# An antibody against a Ner DNA-binding domain

The starting design is an antibody Fv that rests both chains mainly on a helical stretch near the target's N-terminus. The target is a Ner winged helix-turn-helix DNA-binding domain-containing protein from Rhodobacterales. All structures and binding effects here are computed, not measured.

Target: MQKEVALRENLKYRLRLLGHSFSSIAAELKINTGAVSNCCSGVIKSKRIQGAIAAKLGEDPAAIWPSRYADHPDQSQHENLQKEVQNNKAPGVP

Starting design: VH: QVQLQQPGAEVVKPGASVRLSCKASGYTSTKIVFNWVKQRPGQGLEWIGNIVLFNGDTNHNEKFKSKATLTADTSSSTAYMQLSSLTSDDSAVYYCARLRIISGVFDYWGQGTTLTVSS VL: DVQMTQSPASLSVSVGETVTITCRASENAYDYVAWYQQKQGKSPQLLVYAASKLEAGVPSRFSGSGSGTQYSLKINSLQSEDFGSYYCQHDFLPLSTFGSGTKLEIK

Co-folded model of the target and the binder:
Amino acid sequence: MQKEVALRENLKYRLRLLGHSFSSIAAELKINTGAVSNCCSGVIKSKRIQGAIAAKLGEDPAAIWPSRYADHPDQSQHENLQKEVQNNKAPGVP
Amino acid sequence: QVQLQQPGAEVVKPGASVRLSCKASGYTSTKIVFNWVKQRPGQGLEWIGNIVLFNGDTNHNEKFKSKATLTADTSSSTAYMQLSSLTSDDSAVYYCARLRIISGVFDYWGQGTTLTVSS
Amino acid sequence: DVQMTQSPASLSVSVGETVTITCRASENAYDYVAWYQQKQGKSPQLLVYAASKLEAGVPSRFSGSGSGTQYSLKINSLQSEDFGSYYCQHDFLPLSTFGSGTKLEIK
Repeated sequence: MQKEVALRENLKYRLRLLGHSFSSIAAELKINTGAVSNCCSGVIKSKRIQGAIAAKLGEDPAAIWPSRYADHPDQSQHENLQKEVQNNKAPGVP
Repeated sequence: QVQLQQPGAEVVKPGASVRLSCKASGYTSTKIVFNWVKQRPGQGLEWIGNIVLFNGDTNHNEKFKSKATLTADTSSSTAYMQLSSLTSDDSAVYYCARLRIISGVFDYWGQGTTLTVSS
Repeated sequence: DVQMTQSPASLSVSVGETVTITCRASENAYDYVAWYQQKQGKSPQLLVYAASKLEAGVPSRFSGSGSGTQYSLKINSLQSEDFGSYYCQHDFLPLSTFGSGTKLEIK
């Protein structure tokens, strides 16, 4: 499996676990779902799409796609944000 | 502060079935993926499979596909694993663990249930 | 399915020694490798994720490294509380695979 196709499938699965999809992200960005999928696999490169995906995952986009952000990735506290995204209470739970 | 609660021990007869439970508590939302791991005495860890709490989706290690049936109850944040046609090879500690979704690692583990398949 | 070949199976060492445990993946693991410690009678605990990132609260004498098919866990200046079993894990969702484990014993 090519590295970029493997990454796309992994991202797709992680998004689904967090209640998101390529189609829901595409809807928010007002683009077609194929553009989101193609961006994940490297067919196209879009900082806008990459940023939207990374935000849903609580990650720096340079951590997901280092070669697309060469030289100066923005370092943030990805671990703490990841825990906050996953550990949020279900609606209606005190 | 997430906790995974498992019963400490189960004793069952060969040929029977058993249902093991794992209850999540704390500030965890419905975004819980439960993983089940087998460890025979003095042996290593074997991943059995996982279940996604909010939609019931499962994935299995092929070795355990016919042995283990995974279910979950969203309202109680509880995962279940039913083990069928029990033999002495099924005697083991069974852990549940929560997936940290972004990194794919198991960050919280239950204390494990010791299953004894005996007379 | 990616298989994880872990070595050594066991190791007898003294406090203060430096230990390296290795895992070889049957194909490129893309740094989706974690390391766990399991003390006798206890649940496993996460040490390292994403091949080289140290879990919060884990002592800095632990480090992970590697890429592609070769990954290592290193313990510098072994302490008495470090004895137990160690497992690598390939965690490329949705599937997971553990290495066979390494038992670290007092010499």

H: and L: mark heavy- and light-chain residues, numbered sequentially along each chain; unprefixed residues are the target's. The light chain covers Met1 to Arg14, while the heavy chain gathers around Leu17 and Leu18.

## The rim and the leucine patch

By your best estimate, do H:Thr30Phe, H:Arg98Trp and L:Tyr30Val strengthen, weaken or preserve binding?

Prediction: They preserve it, and the start remains the running best. In CDR-L1, valine gives up a hydrogen bond to the Met1 backbone but keeps Lys3 and adds Ala6. H:Trp98 reaches Gln86, while H:Phe30 makes no lasting contact. Gains and losses may cancel.

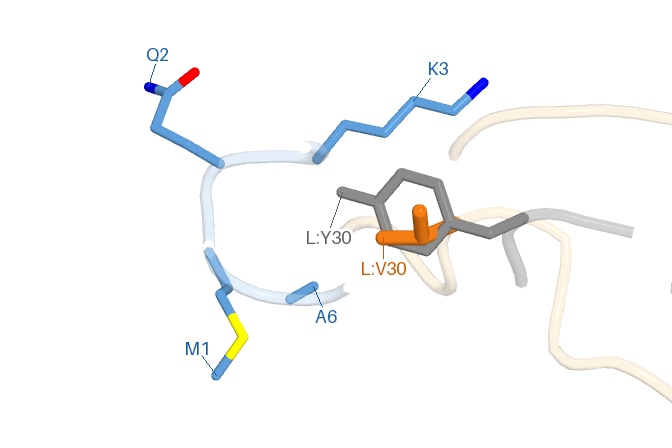
L:Tyr30Val near Met1, Lys3 and Ala6, with the old side chain gray, the new one orange and target residues blue. These views use one predicted model apiece and draw its polar contacts as dashes; some don't hold up in repeat predictions, and the text doesn't count them.

What do H:Phe54Ile, H:Ile101Glu and L:Pro94Glu do to binding?

Prediction: They impair it severely, leaving no reliable pose. Previously H:Phe54 lay against Leu17, H:Ile101 of CDR-H3 against Arg14, Leu17 and Leu18, and L:Pro94 against Tyr13. Burying charges on these largely nonpolar surfaces is probably costly.

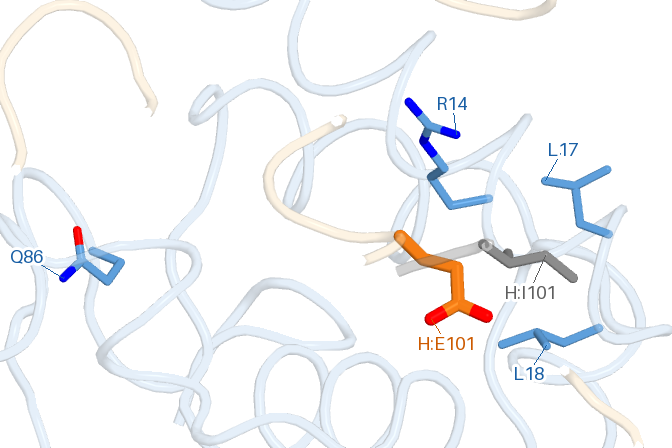
H:Ile101Glu with Arg14, Leu17, Leu18 and Gln86.

What happens to binding with H:Phe54Tyr, H:Asn55Asp and H:Asn59Pro in CDR-H2?

Prediction: It gets weaker. H:Asp55 gains a salt bridge to Arg16, but H:Tyr54 only grazes Leu17, and proline cannot keep asparagine's hydrogen bond to Tyr13. The pose shifts and H:Lys31 leaves Leu18. These losses apparently outweigh the new contacts.

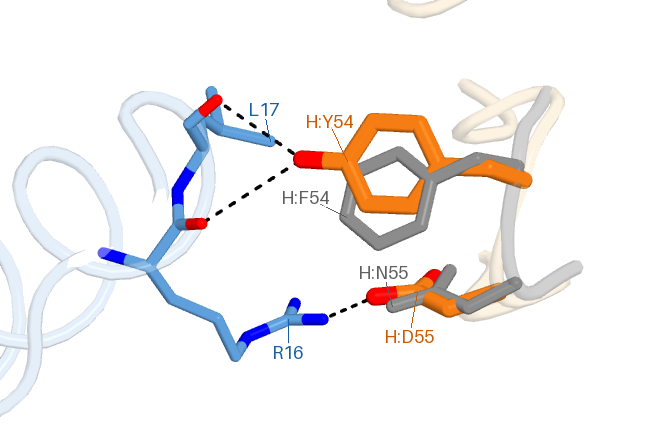
H:Phe54Tyr and H:Asn55Asp near Arg16 and Leu17, with the old binder overlaid on the new pose.

## The CDR3 loops and CDR-H2

Is the variant with H:Ile102Lys and L:Tyr49Lys an improvement over the running best?

Prediction: Yes, and it becomes the running best. H:Lys102 drops isoleucine's contact with Leu57 but keeps Glu59 and the backbone hydrogen bond to Arg14. A positive charge may suit the acidic Glu59, though no salt bridge appears. As the pose shifts, the H:Ile101 backbone also bonds to Arg14. Framework position L:49 has no lasting target contact with either residue.

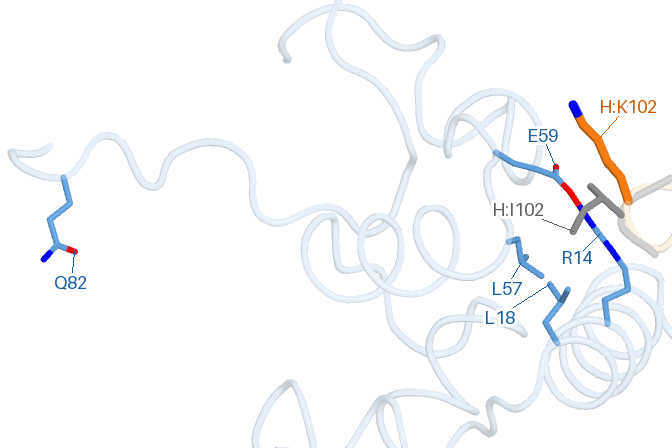
H:Ile102Lys with Arg14, Leu57 and Glu59.

Suppose L:Leu93Ala, L:Pro94Gly and L:Ser96Tyr are introduced into CDR-L3. What happens to binding?

Prediction: It likely improves, and all three changes carry forward. Leucine and proline had rested on Tyr13. Now L:Tyr96 lies against that ring and hydrogen-bonds to it, which serine did not do. L:Ala93 meets Glu9 and bonds to Asn10 through its backbone. The smaller residues may let the loop settle differently: in the shifted pose, H:Asn50 also bonds to Tyr13 and H:Phe54 moves from Leu17 to Leu18.

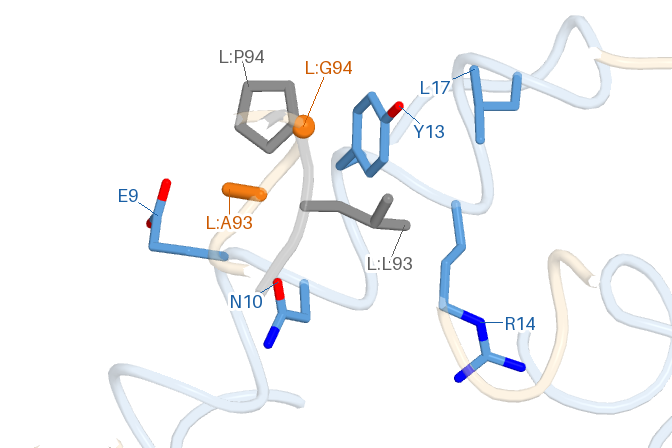
L:Leu93Ala and L:Pro94Gly with Glu9, Asn10, Tyr13 and Arg14.

Would you estimate that H:Asn55Asp, H:Asp57Tyr and L:Asp91Gln strengthen, weaken or preserve binding?

Prediction: They strengthen it, giving a new running best. Neither heavy-chain position held the target in the preceding design. H:Asp55 now forms a salt bridge with Arg16, and H:Tyr57 covers Arg16 and Leu17, plausibly serving both the arginine's charged tip and its nonpolar stem. L:Gln91 only brushes Asn10, as aspartate did.

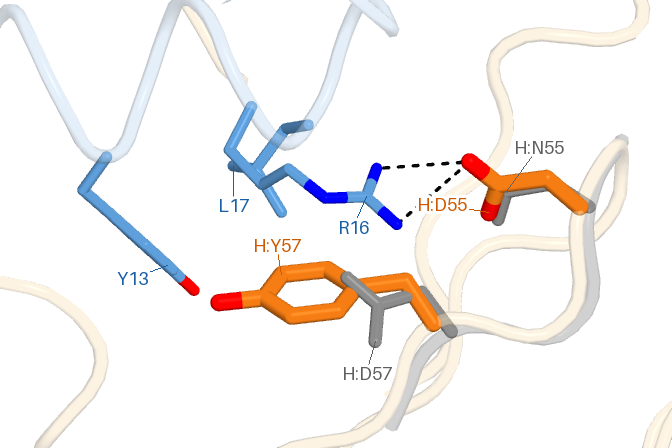
H:Asp57Tyr and H:Asn55Asp with Tyr13, Arg16 and Leu17.

## Along the helical face

How do H:Tyr57Leu, H:Leu99Gly and L:Tyr32Ile affect binding?

Prediction: They impair it greatly. H:Leu57 retains Arg16 but misses Leu17, glycine removes light contacts with Tyr13 and Leu17, and L:Ile32 scarcely reaches Asn10, where tyrosine had rested. H:Asn50 also loses Tyr13. The smaller side chains seem to leave the interface underfilled.

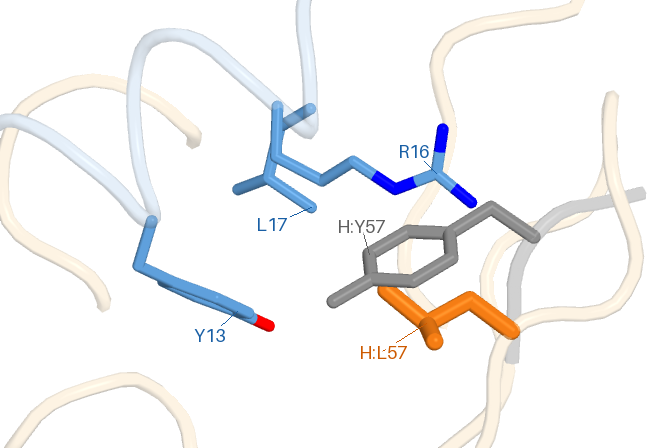
H:Tyr57Leu with Tyr13, Arg16 and Leu17.

What happens to binding if we go with H:Ile101Ala and L:Phe92Trp?

Prediction: It gets much weaker. Alanine still touches both leucines but loses Arg14, backbone hydrogen bond included. Tryptophan trades Ala6 and Glu9 for Leu7, and CDR-H2 loses contacts with Leu17, Leu18 and Gly19. Shrinking one side chain while enlarging another may unsettle the fit.

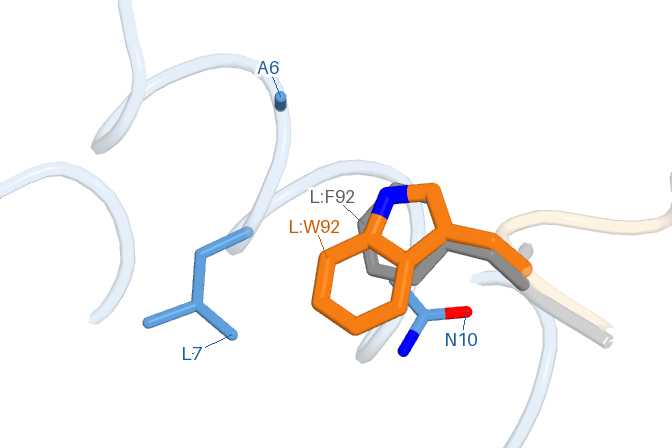
L:Phe92Trp with Ala6, Leu7 and Asn10, the old binder superposed on the new pose.

Does the variant with H:Tyr57Glu and L:Ala93Arg improve on the running best?

Prediction: No, it is a large step backward. L:Arg93 adds a salt bridge to Glu9, but H:Glu57 loses Leu17 and hardly meets Arg16, despite the opposite charges. H:Phe54 and H:Asn50 lose contacts too. New charge pairing apparently cannot replace that aromatic coverage.

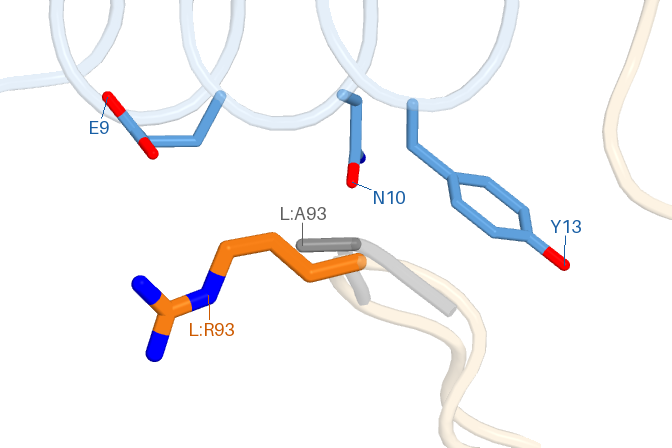
L:Ala93Arg with Glu9, Asn10 and Tyr13.

Suppose the binder receives H:Leu99Met, H:Ile101Leu and L:Tyr30Lys. How does binding respond?

Prediction: It probably weakens sharply. Methionine settles against Leu17, but H:Leu101 keeps only Leu17, losing Arg14 and Leu18. L:Lys30 abandons Gln2, Lys3 and Ala6, perhaps repelled by Lys3. The pose shifts, and contacts with Glu9, Asn10 and Glu59 go as well.

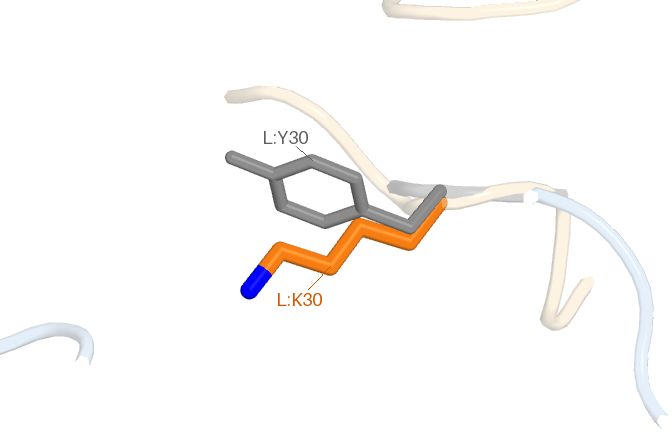
L:Tyr30Lys, with the old binder overlaid on the new pose and no target residue near enough to draw.

What is your estimate for H:Ile101Leu, L:Tyr30Ala and L:Ala93Arg: stronger, weaker or preserved binding?

Prediction: Weaker. H:Leu101 keeps the backbone bond to Arg14 this time but again rests only against Leu17, suggesting that isoleucine's branching fits better. L:Ala30 touches just Lys3, and L:Arg93 forms no salt bridge here.

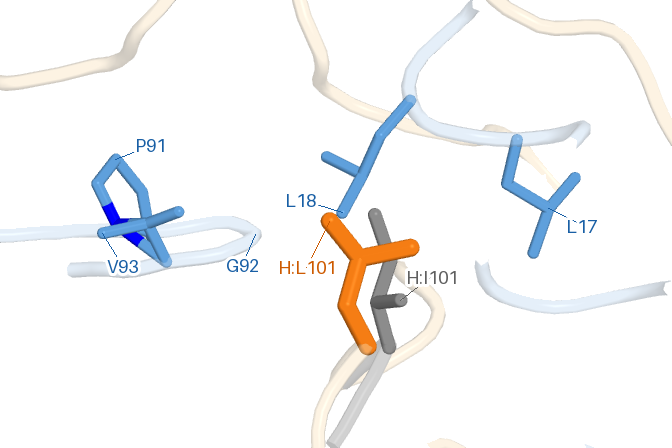
H:Ile101Leu near Leu17 and Leu18, with the old binder overlaid on the new pose.

What do H:Ile101Asp and L:Gly94Leu do to the binder's hold on the target?

Prediction: They impair it severely, and no dependable pose emerges. Aspartate puts a charge where isoleucine covered Arg14 and both leucines, while leucine may crowd the spot beside Tyr13. Either change could be responsible.

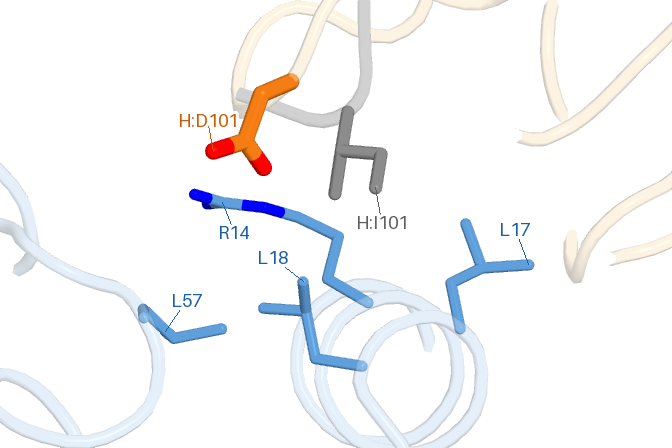
H:Ile101Asp with Arg14, Leu17 and Leu18, the variant superposed on the earlier pose.

## The aromatic contacts

What happens to binding with H:Phe54Ile and L:Tyr30Arg?

Prediction: It gets far weaker. Isoleucine loses the ring's contacts with Leu18 and Gly19, and arginine only skims Lys3, Ala6 and Leu7. The pose shifts, and CDR-H3 loses contacts with Arg14 and Glu59. The two rings may have braced opposite ends of the site.

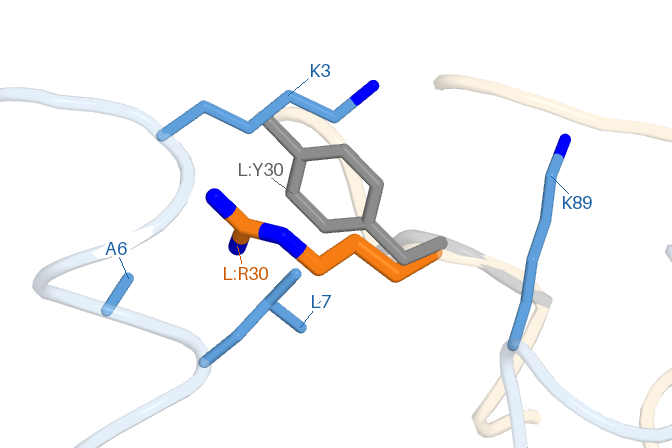
L:Tyr30Arg with Lys3, Ala6 and Leu7, the old binder overlaid on the new pose.

Is the variant with L:Tyr30Trp and L:Tyr32Trp an improvement over the running best?

Prediction: No, it is on par, and the running best stays. L:Trp30 keeps only Lys3, while L:Trp32 extends from Asn10 to Ala6 and Leu7. CDR-L1 seems to redistribute its contacts without net gain.

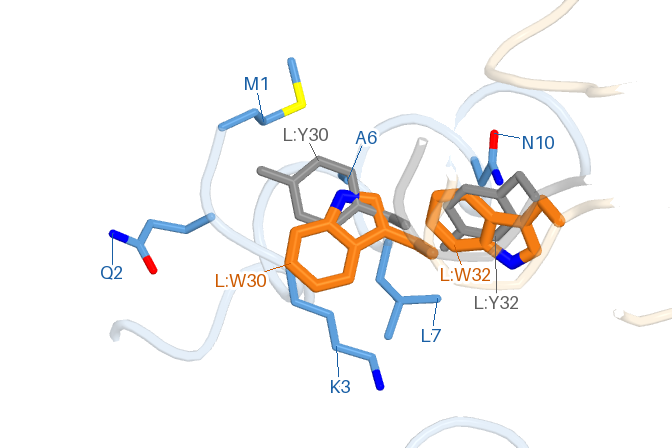
L:Tyr30Trp and L:Tyr32Trp with Lys3, Ala6, Leu7 and Asn10.

Suppose H:Lys31Gly, L:Tyr32Gln and L:Phe92Trp are introduced. What becomes of binding?

Prediction: It probably weakens. Glycine in CDR-H1 forfeits both the contact with Leu18 and a hydrogen bond to its backbone, and L:Gln32 leaves Asn10. Tryptophan gains Leu7 and a bond to the Ala6 backbone but loses Glu9, which appears too little compensation.

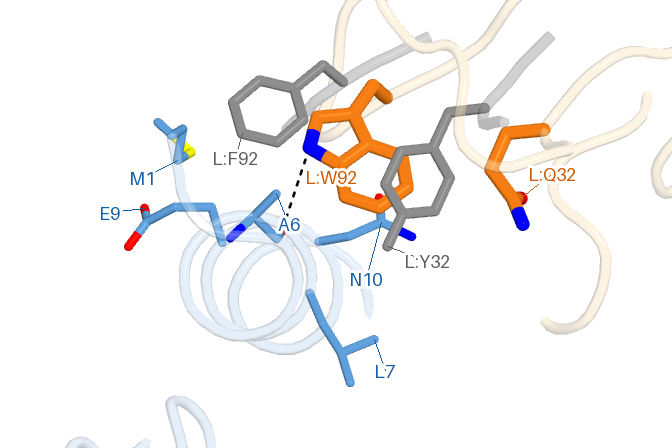
L:Phe92Trp and L:Tyr32Gln with Ala6, Leu7, Glu9 and Asn10.

By your estimate, do L:Tyr30Val, L:Phe92Met and L:Tyr96Phe strengthen, weaken or preserve binding?

Prediction: They weaken it. Valine loses Gln2, and methionine exchanges Glu9 and Asn10 for Met1. L:Phe96, lacking the hydroxyl, loses Tyr13 altogether, and H:Asn50's bond to Tyr13 also goes. Since L:Val30 appeared in an earlier variant that held level, the CDR-L3 changes are the likelier cause.

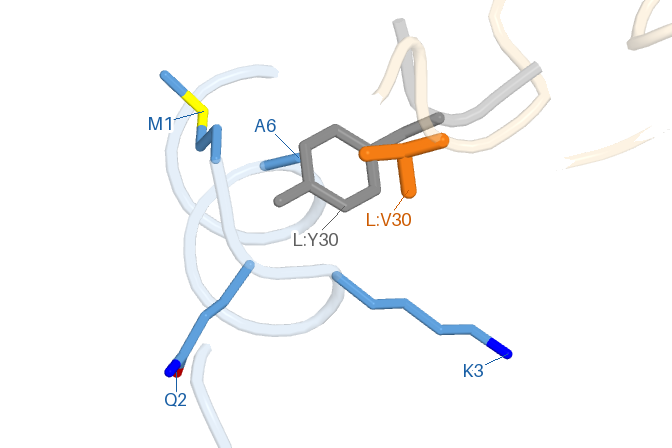
L:Tyr30Val with Met1, Gln2, Lys3 and Ala6.

## The whole interface

The best design overall carries H:Asn55Asp, H:Asp57Tyr, H:Ile102Lys, L:Tyr49Lys, L:Asp91Gln, L:Leu93Ala, L:Pro94Gly and L:Ser96Tyr. It is predicted to bind far better than the start, with a confidently modelled interface.

Final design: VH: QVQLQQPGAEVVKPGASVRLSCKASGYTSTKIVFNWVKQRPGQGLEWIGNIVLFDGYTNHNEKFKSKATLTADTSSSTAYMQLSSLTSDDSAVYYCARLRIKSGVFDYWGQGTTLTVSS VL: DVQMTQSPASLSVSVGETVTITCRASENAYDYVAWYQQKQGKSPQLLVKAASKLEAGVPSRFSGSGSGTQYSLKINSLQSEDFGSYYCQHQFAGLYTFGSGTKLEIK

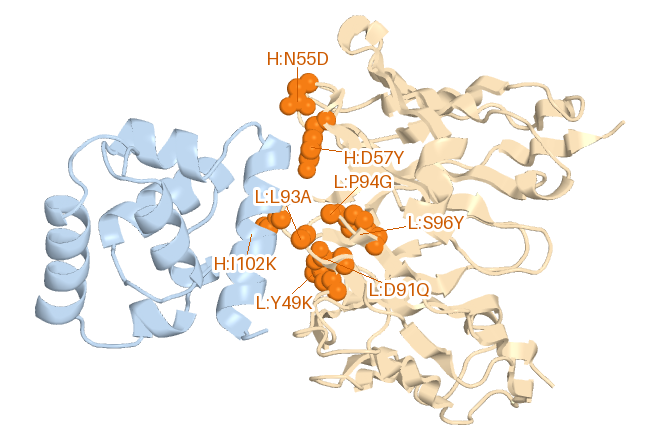
The final complex, with the target pale blue, the binder pale orange and side chains that differ from the start as orange spheres.

Because the changes came in groups, individual preferences are inferences. The predictions favor nonpolar cover for Leu17 and Leu18, from H:Ile101, H:Val33, H:Val52 and the ring of H:Phe54, with H:Lys31 bonding to the Leu18 backbone. Arg16 suits an acid at H:55 alongside tyrosine at H:57, and Glu59 suits lysine at H:102. Tyr13 favors hydrogen-bonding partners at H:Asn50 and L:Tyr96, with small residues at L:93 and L:94. The stretch from Gln2 to Asn10 favors aromatic rings at L:30, L:32 and L:92, though L:30 has some latitude.

The predictions argue against replacing H:Ile101, especially with an acid, placing a positive charge at L:30, removing the hydroxyl at L:96, or giving up the rings at H:54 and H:57, even for an extra salt bridge elsewhere.